The starting design is a minibinder of 83 residues that lays a strand alongside a strand of its target and rests its third helix against the neighboring side chains. The target is the bacterial IS66 family insertion sequence element accessory protein TnpB.

Target sequence: MSFLPSKTRVFLCLAHTDMRKSFDKLAALVAEVMKCDPLSKDLFVFRNRAEDRMKILFWDRSGFCLYYKRLEKGRFSFPTVTSADGVEIDHAELLLILEGIELDGAKRARRFTLPKP

Starting binder sequence: QMRRLIRRVVAAVSAGQSEEFKREFERIAYEAAEEFMRRNGLSEEEFDDSYLFEFGDFAHDYYKKVYGKPPVESYSMIEPFPQ

This is the structural model for those sequences.
Amino acid sequence: MSFLPSKTRVFLCLAHTDMRKSFDKLAALVAEVMKCDPLSKDLFVFRNRAEDRMKILFWDRSGFCLYYKRLEKGRFSFPTVTSADGVEIDHAELLLILEGIELDGAKRARRFTLPKP
Amino acid sequence: QMRRLIRRVVAAVSAGQSEEFKREFERIAYEAAEEFMRRNGLSEEEFDDSYLFEFGDFAHDYYKKVYGKPPVESYSMIEPFPQ
């Protein structure tokens, strides 16, 4: 949780992402697909097609950092949103996703804590 | 630099595990590194930190192949970009 203590926003890239992409290519996805600033202090979260690998890209003053996580069981469950290429989530939702807990497993899958950009 | 990369993967996978597990996983990781370099046509000089995530996945799968179970249910690593 070392990257959560500031007023850091968390954005999910809803499209599946090739985990072989370099820092520069992931930053381009942030700018071009998610319409966000990759140099902000926010976290940008990506998952692969199988949804069992995740990368989190963030800028830390000195350069990009990349957090990688792999699950043996379960998947990184992102909310089902049809209106955007990305969505902001809160820190509690990120923690659930990191543990492979399914956000949309119940009828309460609707998340409406998305602030306007 | 091969040893540095192997040690980073071992540290990530064995975090919070016993010393016995760490020694066993390290032994497997050295074997996995030889196979990874062979499959990818890499010399020891070429086997550097750019392969951290790919080798980590490979070593995890190698352990699973040898013991019939994964070493851990999940693991994570972080790679800071040089300043």

Backbone hydrogen bonds join binder residues 73, 75, 77, 79 and 81 to the target's Glu72, Arg70, Tyr68, Leu66 and Phe64, respectively, in an antiparallel pairing. From the helix, the binder's Phe53 lies against the target's Lys55, Leu66 and Tyr68, while its Asp57, His60, Asp61 and Lys64 form a polar network around the target's Arg53, Arg70 and Glu72.

All structures here are computed, and every effect reflects a structure prediction model's rating of the interface, not a measurement. Each round alters the best design so far, called the reference, and is judged against it.

In round 1, Asp57→Tyr gives a far poorer predicted binder. The binder's aspartate forms salt bridges with the target's Arg53 and Arg70, and hydrogen-bonds to Tyr68 and to the backbone at Arg70. With tyrosine, the model finds no reliable placement for the binder. A bulky neutral ring probably cannot replace a compact carboxylate between positive charges.

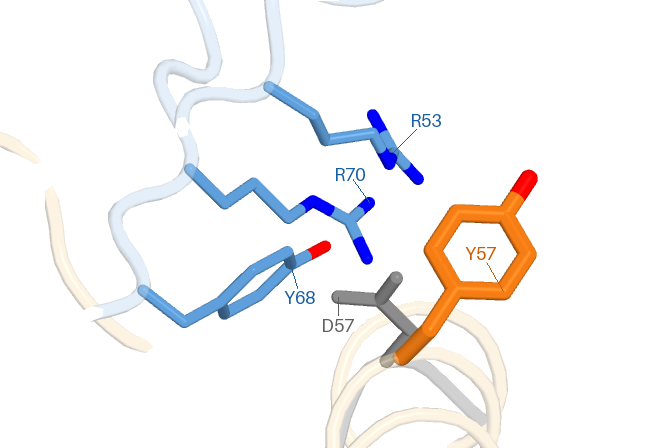
Asp57→Tyr overlaid on the reference pose near target Arg53, Tyr68 and Arg70, with the old side chain gray, the new one orange and target residues blue. Throughout, dashed lines are the polar contacts of just the one model drawn; the discussion ignores those that don't recur across predictions.

Round 2 tries Ser74→Asp, and the modelled interface deteriorates sharply. The serine, at the start of the binder's strand, rests against the target's Leu71; the aspartate variant has no dependable docked arrangement. A negative charge may be unwelcome beside that leucine and close to the target's Glu72.

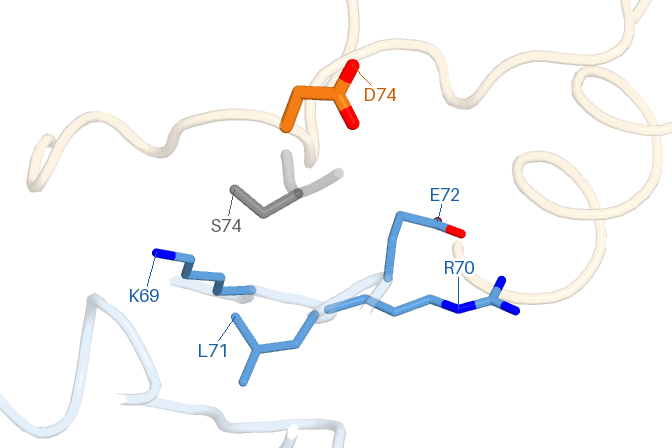
Ser74→Asp beside target Lys69, Arg70, Leu71 and Glu72.

Phe53→His, in round 3, is predicted to be damaging. Histidine meets the same target residues as phenylalanine, Lys55, Leu66 and Tyr68, so no lost partner explains the result. The smaller, more polar ring is probably a weaker match for this largely nonpolar patch.

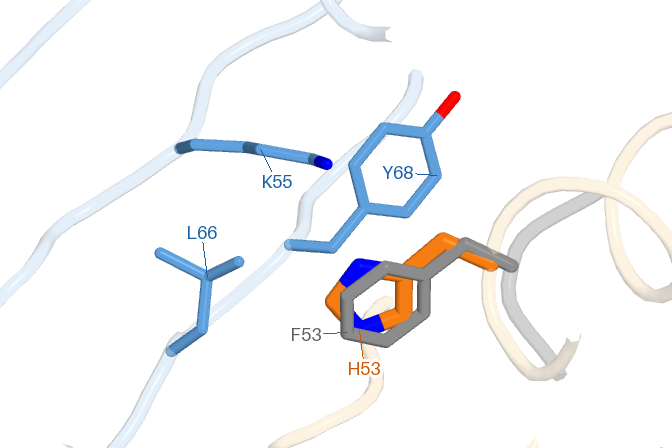
Phe53→His against target Lys55, Leu66 and Tyr68.

Round 4 combines His60→Arg + Ile78→Lys and yields a much poorer predicted binder. In the reference, the binder's His60 touches the target's Arg70 and hydrogen-bonds to Glu72, while its Ile78 covers the target's Phe58 and Tyr67. The variant cannot be placed with confidence. Positive charge could be unfavorable either next to Arg70 or against the aromatic rings, and the two effects cannot be separated.

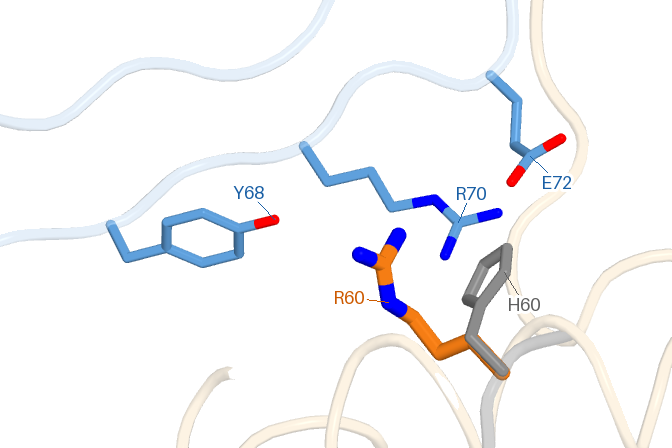
His60→Arg overlaid on the reference pose near target Tyr68, Arg70 and Glu72.

With Phe53→Arg + Lys64→Tyr in round 5, the modelled interface deteriorates severely. The first substitution replaces the binder's nonpolar ring with a positive charge beside the target's Lys55. The second removes the binder's salt bridge to the target's Glu72, although it also takes a like charge away from Arg70. No convincing complex emerges, and either change could be responsible.

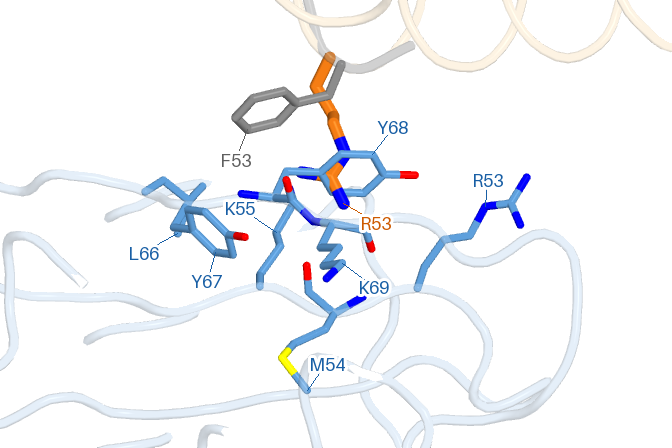
Phe53→Arg overlaid on the reference pose, with target residues including Arg53, Lys55, Leu66 and Tyr68.

Round 6 makes Glu79→Leu, which is predicted to be advantageous. Both residues, on the binder's strand, touch the target's Phe23 and pair through the backbone with Leu66. Since the partners are unchanged, the gain presumably comes from their chemistry: a hydrocarbon side chain suits these nonpolar neighbors better than a carboxylate, which prefers water. Leu79 enters the reference.

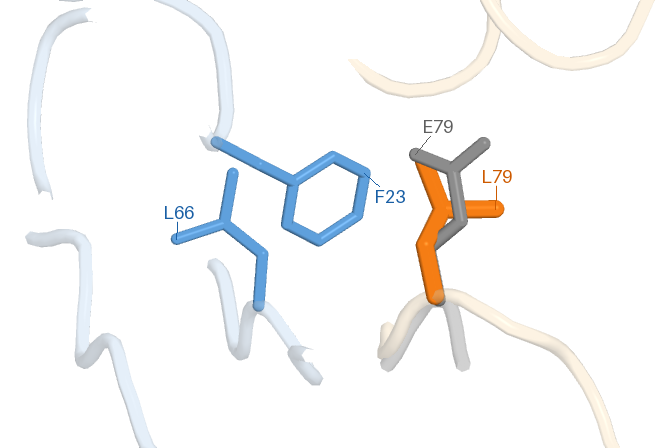
Glu79→Leu near target Phe23 and Leu66.

Phe53→Ala makes a poorer predicted binder in round 7. Alanine still reaches the target's Tyr68 but loses Lys55 and Leu66. The binder's Leu79 picks up contacts with the target's Leu66 and Tyr68, and its Pro82 with Phe23, while its Asp57 and Ile78 lose close contact with Tyr68 and Phe58, respectively. These adjustments apparently do not make up for the missing ring. Together with histidine, alanine suggests that the position needs nonpolar bulk.

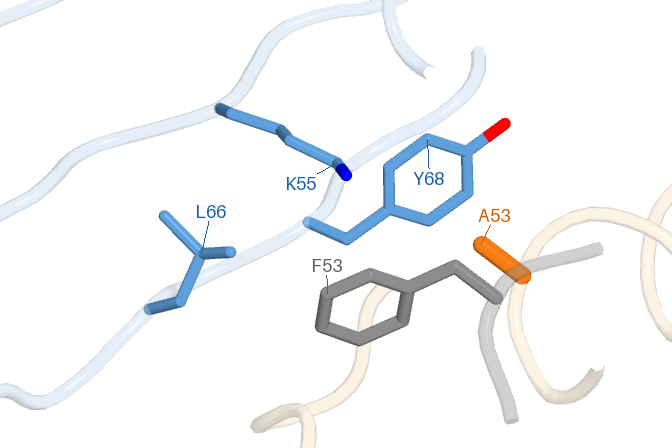
Phe53→Ala facing target Lys55, Leu66 and Tyr68.

In round 8, Asp57→Asn + Val72→Ile is predicted to be highly damaging. Asparagine keeps the shape of the binder's aspartate but lacks the charge that pairs with the target's Arg53 and Arg70. The binder's Val72, in a loop, only grazes the target's Glu72. The variant's position on the target is uncertain; the lost charge is the likelier cause, though the isoleucine cannot be ruled out.

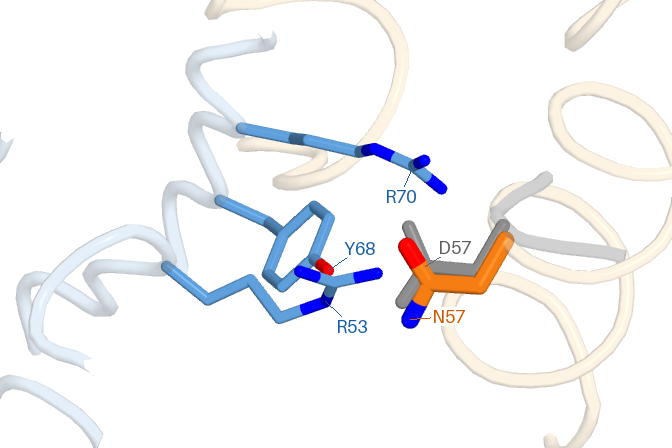
Asp57→Asn overlaid on the reference pose near target Arg53, Tyr68 and Arg70.

Round 9 brings Glu73→Lys + Tyr75→Trp, and the modelled interface improves. Binder residue 73 keeps its backbone pairing with the target's Glu72, and the charge reversal may make that acidic neighborhood more favorable, although no salt bridge appears. Tryptophan retains the tyrosine's backbone and side-chain contacts with the target's Arg70 and extends to Tyr68. Neither substitution can be credited alone, and both are carried forward.

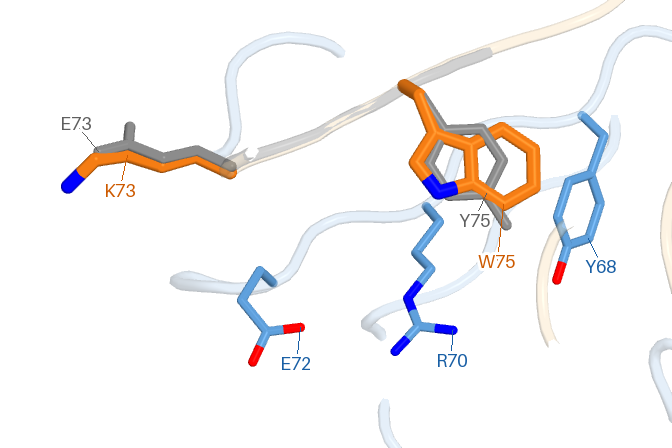
Tyr75→Trp and Glu73→Lys alongside target Tyr68, Arg70 and Glu72.

Pro80→Ser, in round 10, produces a better predicted binder. The proline brushes the target's Phe23, Phe64 and Cys65, and serine only the latter two, so direct contact explains little. Proline restricts the backbone and is often awkward in a strand. Replacing it may let the binder's strand settle, consistent with the neighboring Phe81 now reaching the target's Leu66. Ser80 joins the reference.

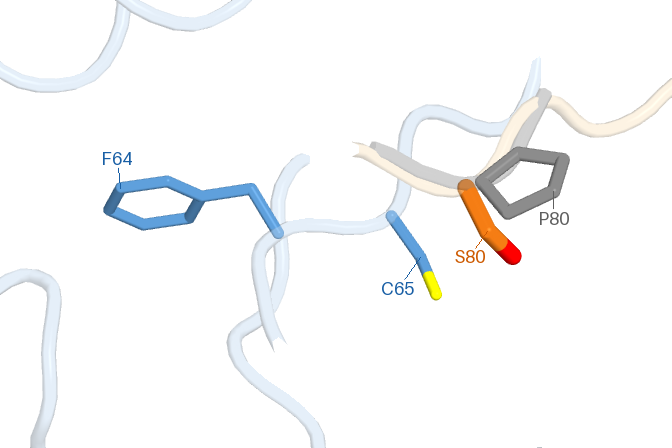
Pro80→Ser near target Phe64 and Cys65.

Round 11 tests Ser76→Phe, which is predicted to be tolerated, with no clear gain. The binder's serine hydrogen-bonds to the target's Tyr67 and lies against both Tyr67 and Lys69. Phenylalanine keeps these neighbors without the hydrogen bond, while the binder's Ile78 loses touch with the target's Phe58 and Cys65. The site seems to have room for a ring without rewarding it, and serine stays.

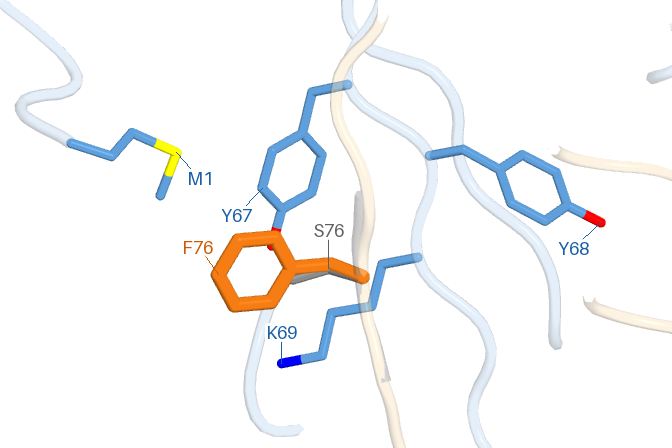
Ser76→Phe with target Met1, Tyr67, Tyr68 and Lys69.

After Ser74→Gly in round 12, the modelled interface is essentially unchanged. Glycine gives up the serine's contact with the target's Leu71 and merely skims the stretch from Arg70 to Glu72. The serine side chain thus appears dispensable, which suggests that aspartate's penalty in round 2 comes from the charge or bulk it adds. The reference keeps Ser74.

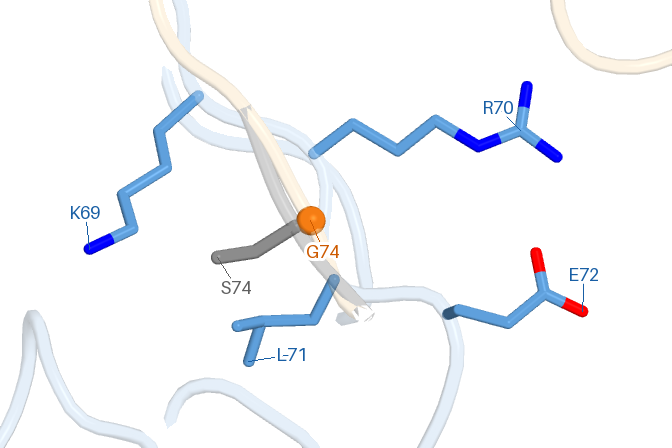
Ser74→Gly beside target Lys69, Arg70, Leu71 and Glu72.

Asp61→Tyr, in round 13, gives a far poorer predicted binder. The binder's salt bridge to the target's Arg70 disappears, and tyrosine finds no lasting partner. The binder's Asp57 also loses its backbone hydrogen bond with that arginine, His60 loses its hydrogen bond to it, and Lys64 is no longer close to it. Asp61 probably helps hold Arg70 where the rest of the helix can engage it.

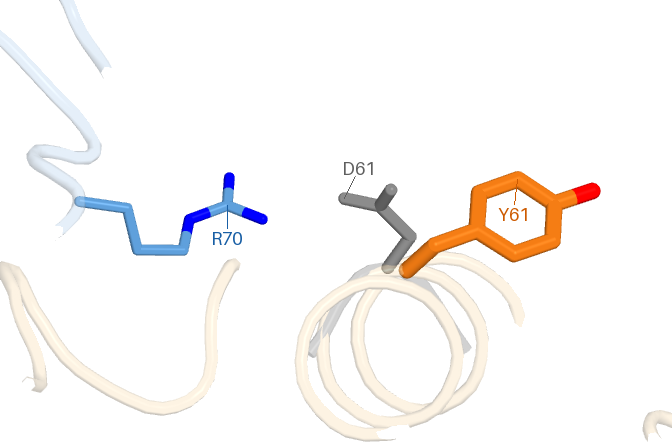
Asp61→Tyr opposite target Arg70.

In round 14, Phe81→Met is predicted to be tolerated, leaving the design about level. Methionine preserves the backbone pairing with the target's Phe64 and the contacts with Phe23 and Phe64, but misses Leu66. The binder's Leu79 gains contact with the target's Phe23, while its Ile78 loses Phe58 and Cys65. A flexible nonpolar chain seems to serve as well as a ring here, so the Leu66 contact may not be what helps in round 10. Phe81 is retained.

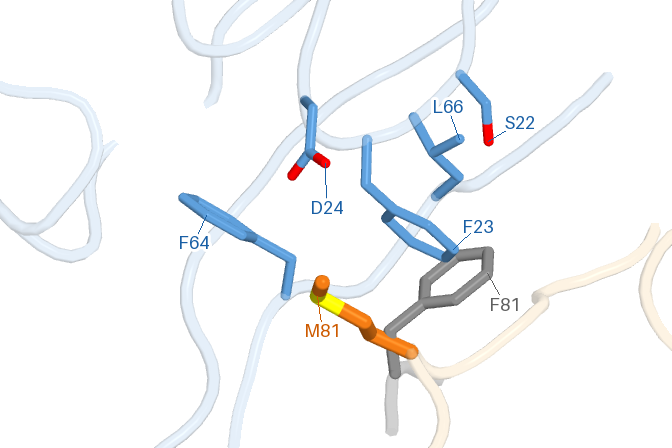
Phe81→Met among target Ser22, Phe23, Asp24, Phe64 and Leu66.

Round 15 tries Ser76→Ala, and the result is neither a better nor a poorer predicted binder. Alanine stays against the target's Tyr67 and Lys69 but cannot hydrogen-bond to Tyr67. As both a small and a large replacement shed this bond without evident cost, it probably contributes little. The reference is unchanged.

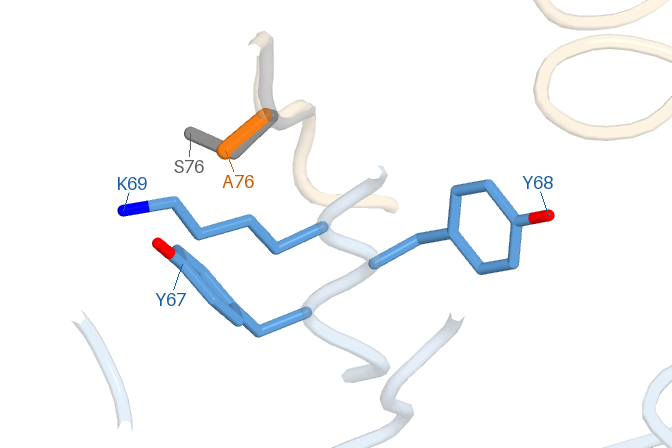
Ser76→Ala next to target Tyr67, Tyr68 and Lys69.

The modelled interface holds steady with Leu79→Val in round 16. In the current reference, the binder's Leu79 engages the target chiefly through backbone pairing with Leu66. Valine, a good strand former, keeps that pairing, and the binder's Gln83 adds a backbone bond to the target's Ser62. The tie suggests that the benefit in round 6 owes more to removing glutamate than to leucine's particular shape. Leu79 stays.

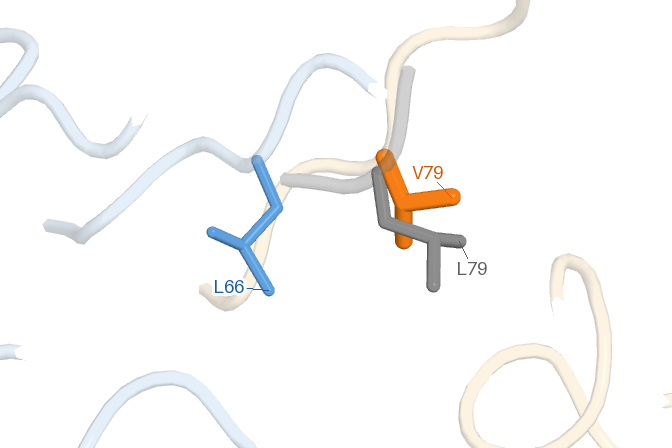
Leu79→Val beside target Leu66.

Round 17 pairs Phe53→Tyr + Lys64→Val, which is predicted to be strongly damaging. Tyrosine keeps the ring's contacts with the target's Lys55, Leu66 and Tyr68 and adds a hydrogen bond to the backbone of Leu66. Valine makes no persistent target contact, so the binder's salt bridge to Glu72 is gone. That loss is the more visible explanation, but a hydroxyl in the nonpolar patch may also carry a cost, and neither substitution is tested alone.

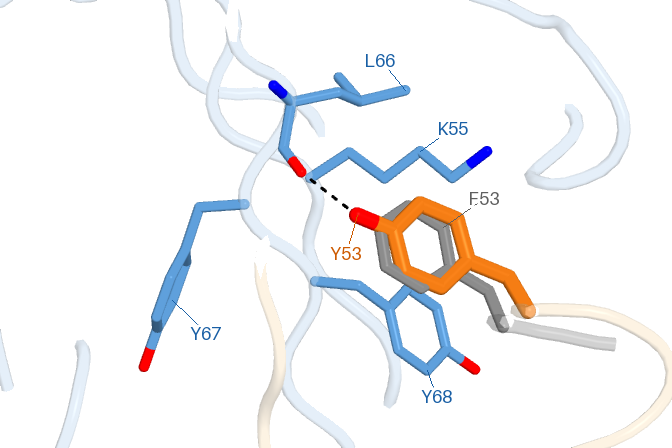
Phe53→Tyr against target Lys55, Leu66, Tyr67 and Tyr68.

Trp75→Phe, in round 18, leaves the modelled interface about as good as before. Phenylalanine still lies along the target's Arg70 and pairs with its backbone, but no longer reaches Tyr68. The tryptophan's extra reach therefore seems unnecessary and is a doubtful explanation for the gain in round 9. Trp75 remains in the reference.

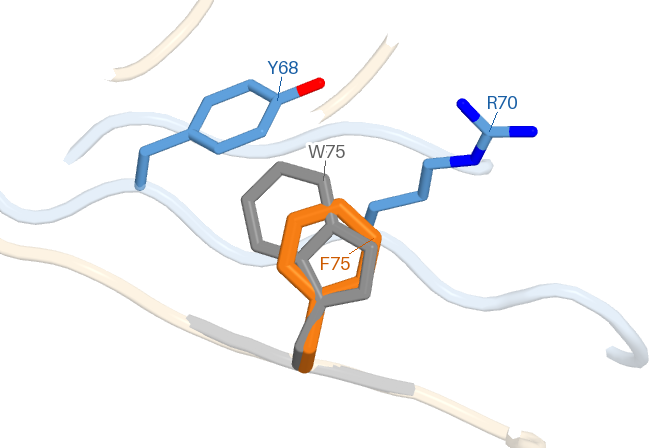
Trp75→Phe near target Tyr68 and Arg70.

In round 19, Phe53→Trp + Asp57→Phe makes a much poorer predicted binder. The binder's ring facing the target's Lys55, Leu66 and Tyr68 grows larger, and the carboxylate bridging Arg53 and Arg70 is removed. The model cannot settle on a bound arrangement. Losing Asp57 could be enough, given round 1, so this says little about tryptophan itself.

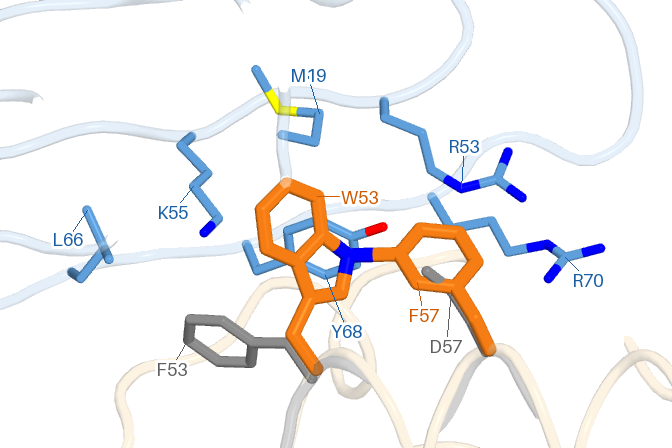
Phe53→Trp and Asp57→Phe overlaid on the reference pose, with target residues including Arg53, Lys55, Leu66, Tyr68 and Arg70.

The best design overall is the reference set in round 10, carrying Glu73→Lys + Tyr75→Trp + Glu79→Leu + Pro80→Ser. It is a far better predicted binder than the starting design, and its interface is modelled with confidence.

Final binder sequence: QMRRLIRRVVAAVSAGQSEEFKREFERIAYEAAEEFMRRNGLSEEEFDDSYLFEFGDFAHDYYKKVYGKPPVKSWSMILSFPQ

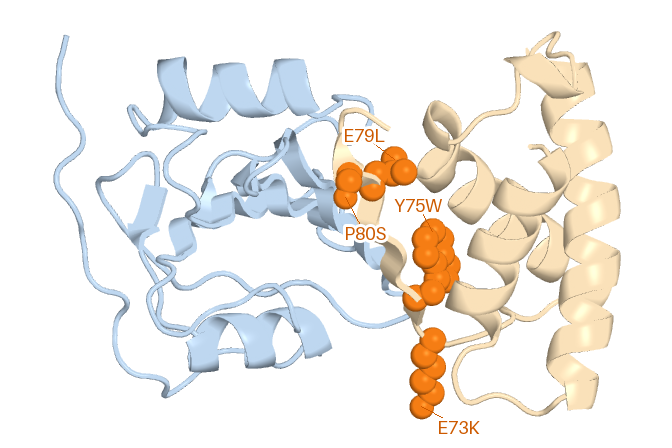
The final complex, with the target pale blue, the binder pale orange and the side chains that differ from the start as orange spheres.

For this target, the predictions favor a binder strand paired along Phe64 to Glu72, backed by a helix with closely matched charges. On the helix, they favor aspartate at binder positions 57 and 61, facing the target's Arg70 and, for position 57, Arg53; tyrosine at either is heavily penalized. Position 53 does best with phenylalanine over the target's Lys55, Leu66 and Tyr68, and less well with a smaller or more polar residue. The binder's His60 and Lys64 near the target's Glu72, and its Ile78 against Phe58 and Tyr67, are worth keeping, although they are changed only in combinations.

On the strand, the predictions favor leucine or valine over glutamate at binder position 79, serine over proline at 80, and phenylalanine or methionine at 81, by the target's Phe23 and Phe64. Lysine at 73 is favored together with tryptophan or phenylalanine at 75, which lies along the target's Arg70. Position 76 accepts small and large side chains, while 74 accepts serine or glycine but not aspartate. What the predictions most consistently disfavor is any design that gives up the helix's salt bridges to the target's Arg53, Arg70 or Glu72.